Mutating a minibinder against a Kocuria palustris S-layer homology protein

The target is the S-layer homology domain-containing protein from Kocuria palustris.

Target sequence: GWSDGTFRPNENIHRDAMAAVAYRMAGSPAYTPPRVSPYRDVAPGSQFYKEITWARSQGLLTGWADGTFRPTADIDRNATAALLYRMSGSPAYTA

Starting binder sequence: DEAAFDLFREALNSVLERYPGITISRETVEKMYRLFSKFIKRIPSFTRAVAELFILLAYNAFAQ

Predicted starting complex, target first:
Amino acid sequence: GWSDGTFRPNENIHRDAMAAVAYRMAGSPAYTPPRVSPYRDVAPGSQFYKEITWARSQGLLTGWADGTFRPTADIDRNATAALLYRMSGSPAYTA
Amino acid sequence: DEAAFDLFREALNSVLERYPGITISRETVEKMYRLFSKFIKRIPSFTRAVAELFILLAYNAFAQ
Repeated sequence: GWSDGTFRPNENIHRDAMAAVAYRMAGSPAYTPPRVSPYRDVAPGSQFYKEITWARSQGLLTGWADGTFRPTADIDRNATAALLYRMSGSPAYTA
Repeated sequence: DEAAFDLFREALNSVLERYPGITISRETVEKMYRLFSKFIKRIPSFTRAVAELFILLAYNAFAQ
């Protein structure tokens, strides 16, 4: 289940929650987050800091050029699909 | 393959029971399963709970 609540299937998911879901789907691998945050808007002690930095290290969720992760922004459906394809090891292709 | 299909089916049924307002077309289920079968080969720790998370995310991504 979710780490802190319910996932509502028809509602958008925040980017920080998506990182947490991805981390759990990967089997909650052993990971030590960096002591200095790579993102200006995600502090090392914040909720999901480990999962966010893990997702970055895996190339699953990346931030913006201004150095932000935008943890409370909604992830759209296309980005969710891209995440799933990346986790499955398949590039997102269309014929 | 049979074990993957059984796990997918069980996880899908569990999700549909938990969220009775969800309806998923056969075409979408087939797409979900194709991706699921690749997913389970890549993820080293794989449980029913992980399968359910996958199904919820895939539903969010593909079920319009």

All structures and outcomes here are computed, not measured, and real binding may differ.

Would F39H/S45N/A49G/A63L strengthen the binder's grip on the target? No, the predicted grip is far weaker, with no reliable bound arrangement. Binder F39 originally rests against target M25, M87 and S88. Polar histidine may suit those methionines poorly, and glycine may loosen helix 3, but the effects cannot be separated. The starting design remains the reference until a mutant improves on it.

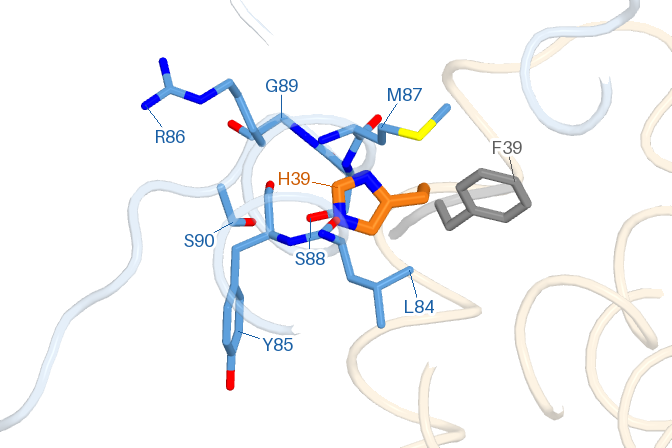
F39H overlaid on the earlier pose near target M87 and S88, with the old side chain gray, the new orange and target residues blue. Each close-up shows one of several predicted models, with close polar atoms joined by dashes; the text follows the consensus of the predictions, so the two can differ.

If L53V went into the binder, would the complex be more or less stable? Far less stable, by prediction, and the binder's placement becomes uncertain. In helix 3, L53 lies against target R24 and M25. Valine is shorter and less suited to helices, so it may fail to reach them.

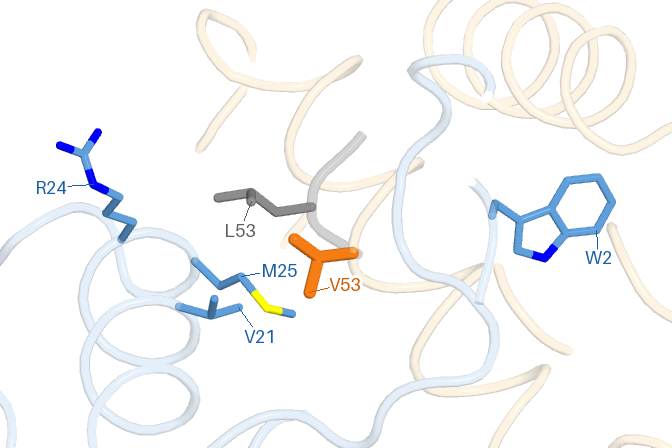
L53V beside target V21, R24 and M25.

Would I43Q/L56K/N60H likely compromise the binder's hold? Yes, severely: no convincing complex is predicted. In the reference, binder I43 meets target A26, L56 meets target F7, and N60 hydrogen-bonds to the target backbone at P9 and E11. Making hydrophobic contacts polar is one plausible cause.

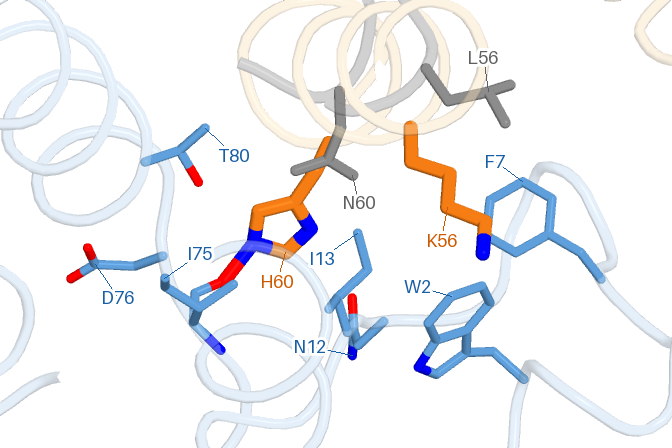
N60H and L56K near target W2, F7 and I13.

Would F46M strengthen the grip? Yes, predicted binding improves, and this mutant becomes the reference. Neither side chain at this binder loop position touches the target consistently, so the contacts do not explain the gain.

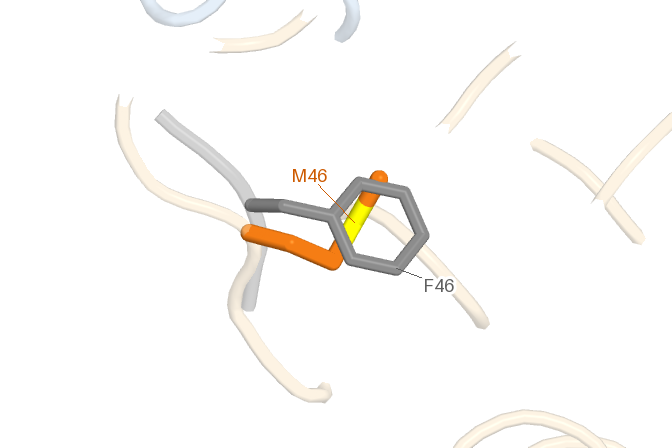
F46M, with no target residue close enough to draw.

With K38R/F39L/F54L/A63F, would the complex be more or less stable? Much less stable in the prediction, which cannot place the binder reliably. Binder K38 had hydrogen-bonded to target S90, while F39 and F54 together covered target M25, L84 and M87. Shrinking both rings may leave that patch underfilled.

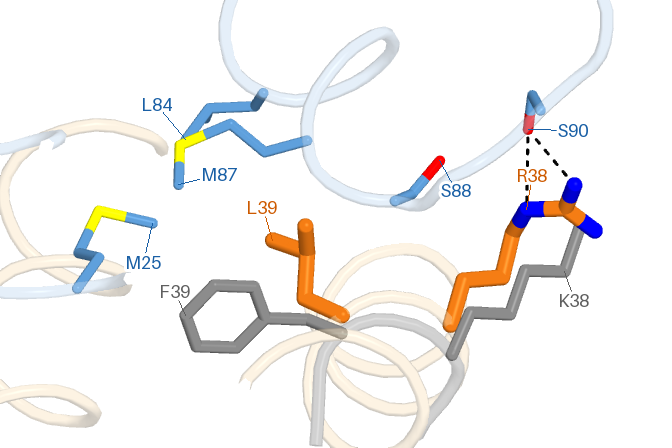
F39L and K38R near target M25, M87, S88 and S90.

Would Y19H likely compromise the hold? Unlikely; the predicted hold stays about the same. Histidine in this binder loop still leans on target P9 but loses tyrosine's hydrogen bond to the backbone of target F7, suggesting that the bond is dispensable.

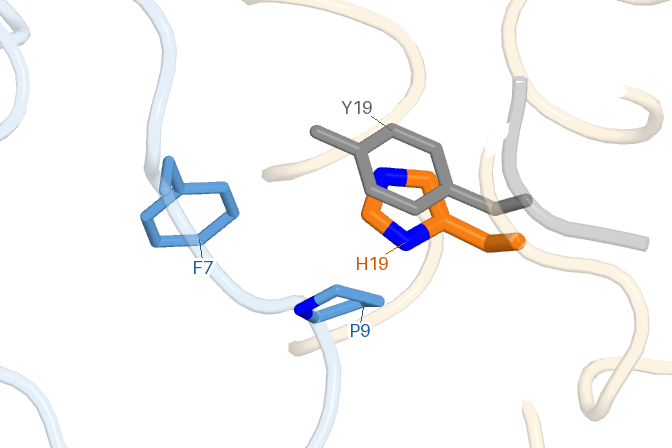
Y19H beside target F7 and P9.

Would K31F tighten the grip? No, modelled binding stays roughly where it was. The lysine in binder helix 2 only grazes target Y85, whereas phenylalanine settles against it. An added contact apparently need not bring a gain.

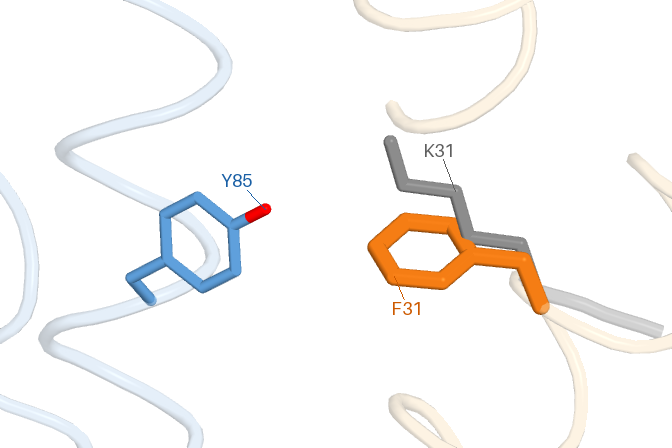
K31F beside target Y85.

If L57K/A61Q/Q64E went in, would the complex be more or less stable? It is predicted to be far less stable, with no dependable docking. Binder L57 had nestled among target F7, M18, M25, T80 and L84, and A61 against target T80 and A81. Burying a charge at the first site and adding bulk at the second could both be costly.

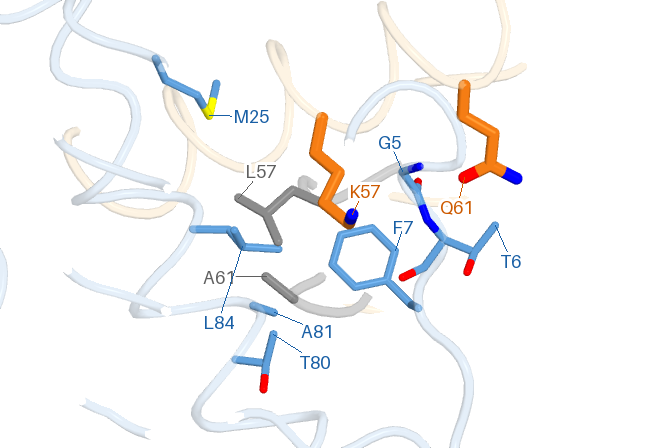
L57K and A61Q near target F7, T80, A81 and L84.

Would F39I/I43Y/L53E likely compromise the hold? Unlikely; the predicted hold tightens greatly, making this the new reference. Binder I39 retains contact with target M25, M87 and S88, while Y43 reaches beyond target A26 to M25 and M87. Binder E53 meets target V21 and forms a salt bridge with target R24, where leucine offered only packing. Charge pairing and broader methionine coverage may both help, though neither is isolated here.

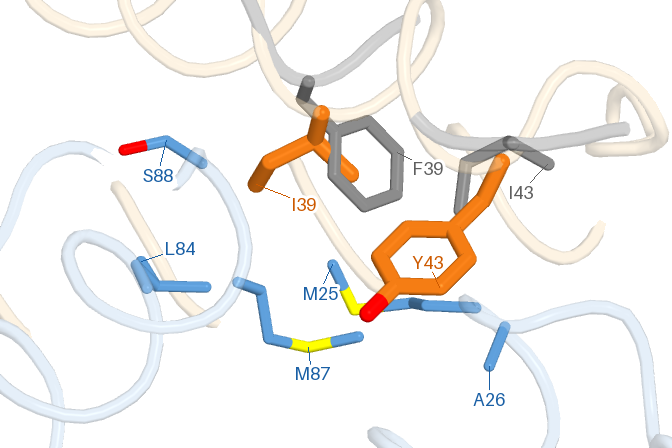
F39I and I43Y near target M25, A26, M87 and S88.

Would R9F strengthen the grip? No, expected binding is about the same. This position in binder helix 1 has no lasting target contact with either side chain.

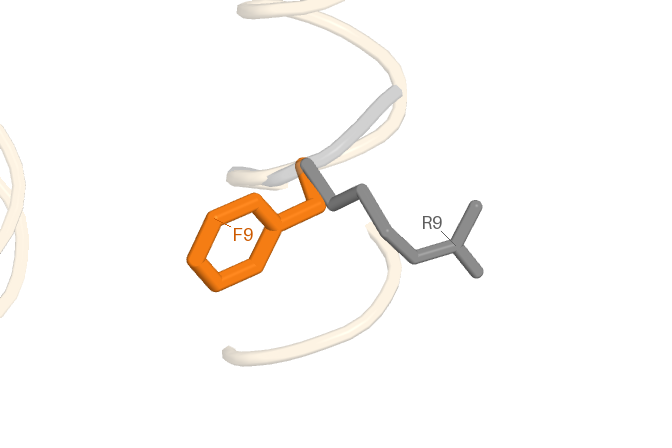
R9F, with no target residue near enough to show.

With D1S/G21E/L35I/V50A, would the complex be more or less stable? More stable, by prediction, and all four mutations join the reference. Binder I35 still meets target L84 and Y85, and A50 still meets target R24 and M25. Binder S1 makes no steady contact, E21 merely brushes target P9, and R42 loses its packing against target S88. These small shifts leave the improvement unexplained.

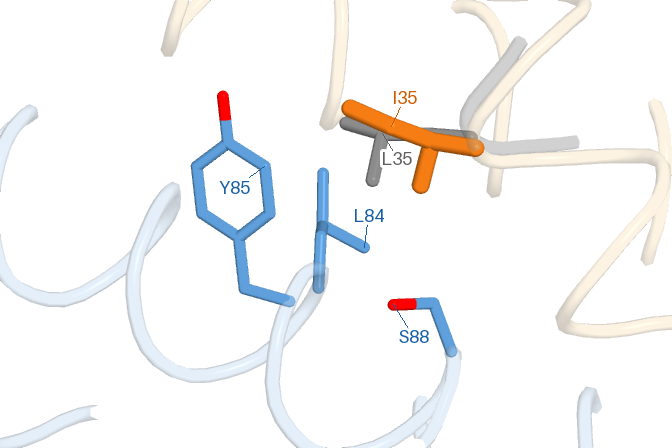
L35I beside target L84, Y85 and S88.

Would E21S/R42E/E53D/L57E likely compromise the hold? Yes, the computed hold is far weaker. Binder position 42 loses its hydrogen bonds to the backbone of target R86 and M87, which a charged glutamate side chain cannot donate. Binder E57 keeps target M18 but lets go of V21, T80 and L84. Since D53 preserves the salt bridge to target R24, the losses at 42 and 57 seem the likelier causes.

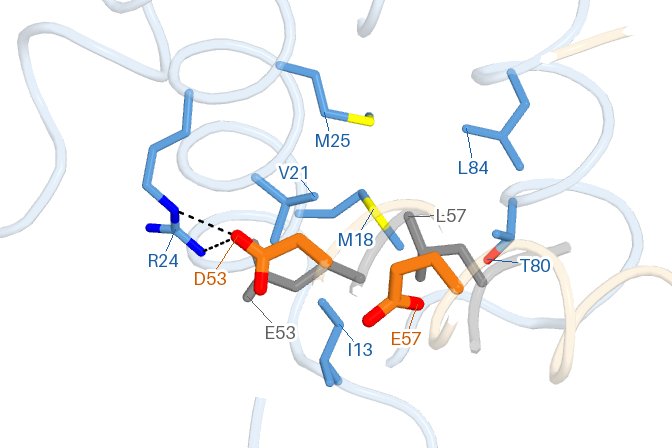
L57E and E53D near target M18, V21, R24 and L84.

Would A63V improve the grip? No, predicted binding hardly moves. The backbone of binder A63 hydrogen-bonds to target R77, while valine only skims that residue, so this bond near the chain's end probably contributes little.

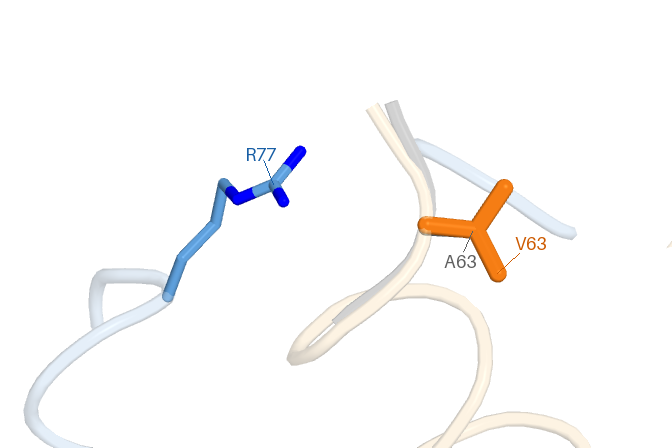
A63V beside target R77.

If F62Y went in, would the complex be more or less stable? About equally stable, as modelled. This ring in binder helix 3 stays on target A81 and trades target Y85 for L84, while binder I35 also leaves Y85. The patch seems to accept either aromatic residue.

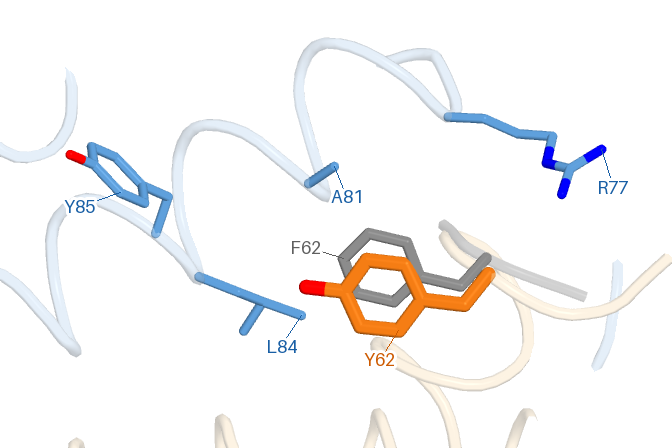
F62Y near target A81, L84 and Y85.

Would R18K/R26P/N60A likely compromise the hold? Unlikely; it is expected to stay much the same. Binder positions 18 and 26 have no persistent target contact. Binder position 60 gives up hydrogen bonds with target N10 and R77, which suggests that they are not essential.

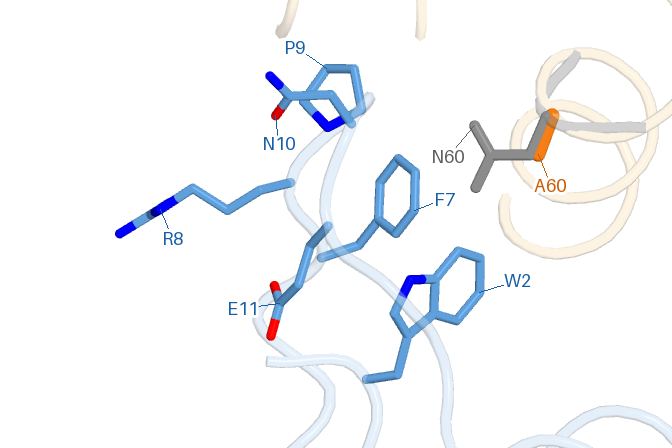
N60A near target P9, N10 and E11.

Would I35K/K38R/L57I strengthen the grip? No, computed binding is roughly unchanged. Binder K35 only brushes target L84 and Y85, and R38 stays against target S88. Binder I57 loses target V21 and T80 but keeps M18 and L84, so remaining hydrophobic there may matter more than exact shape.

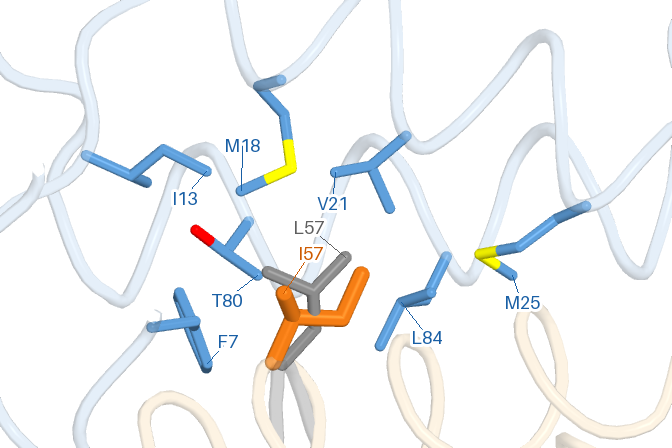
L57I among target M18, V21, T80 and L84.

With Y43A, would the complex be more or less stable? About equally stable in the prediction. Alanine in this binder loop keeps target A26 and loses M87, while binder R42 moves a hydrogen bond from the backbone of target R86 to that of S90. The tyrosine ring appears unnecessary here, although it arrived as part of a large gain.

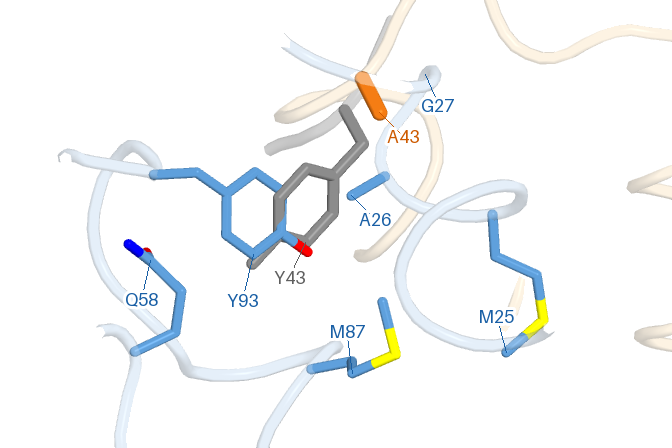
Y43A near target M25, A26 and M87.

Would I39Y/R42I/A63T likely compromise the hold? Yes, the predicted hold weakens sharply, even though binder Y39 adds hydrogen bonds to the backbone of target M25 and A26, and T63 keeps the bond to target R77. Binder I42 lacks arginine's bonds to target R86 and M87, and binder Y43 and M46 lose target M87 and M25, respectively. Crowding by tyrosine, loss of arginine or both may be responsible.

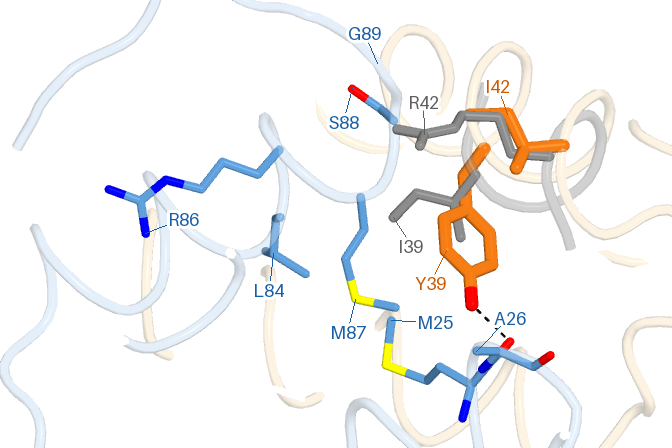
I39Y and R42I near target M25, A26, M87 and S88.

The best design carries D1S/G21E/L35I/F39I/I43Y/F46M/V50A/L53E. It has a confidently modelled interface and is predicted to bind far better than the starting design.

Final binder sequence: SEAAFDLFREALNSVLERYPEITISRETVEKMYRIFSKIIKRYPSMTRAAAEEFILLAYNAFAQ

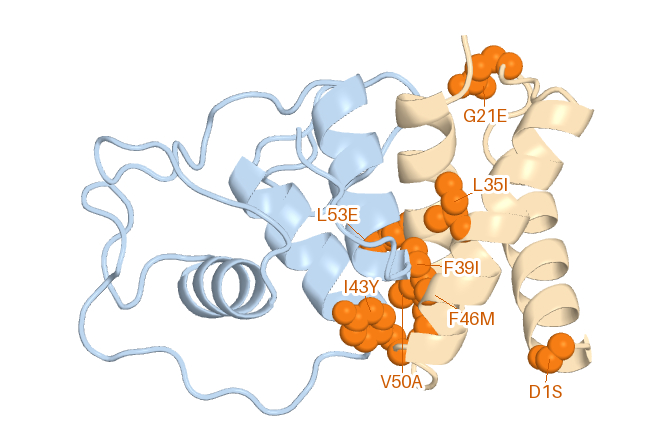
The final complex, with the target pale blue, the binder pale orange and side chains that differ from the start as orange spheres.

The predictions favor a hydrophobic binder face, built mainly from helices 2 and 3, over target M18, V21, M25, L84 and M87. It uses isoleucine at binder position 39, phenylalanine at 54 and leucine or isoleucine at 57, with alanine at 50 and 61 and an aromatic ring at 62. Methionine is preferred to phenylalanine at loop position 46. Around this face, the favored design pairs binder E53 with target R24, and binder R42 with the target backbone near M87, though neither pairing is tested alone. Binder positions 19, 31, 43, 60 and 63 each tolerate at least one substitution.

The clearest thing to avoid is valine at binder position 53. Combined mutations also argue, less directly, against a charge at 57, a polar ring at 39, removing the arginine at 42, or shrinking 39 and 54 together. Overall, the predictions favor preserving hydrophobic packing and complementary charge over simply adding contacts.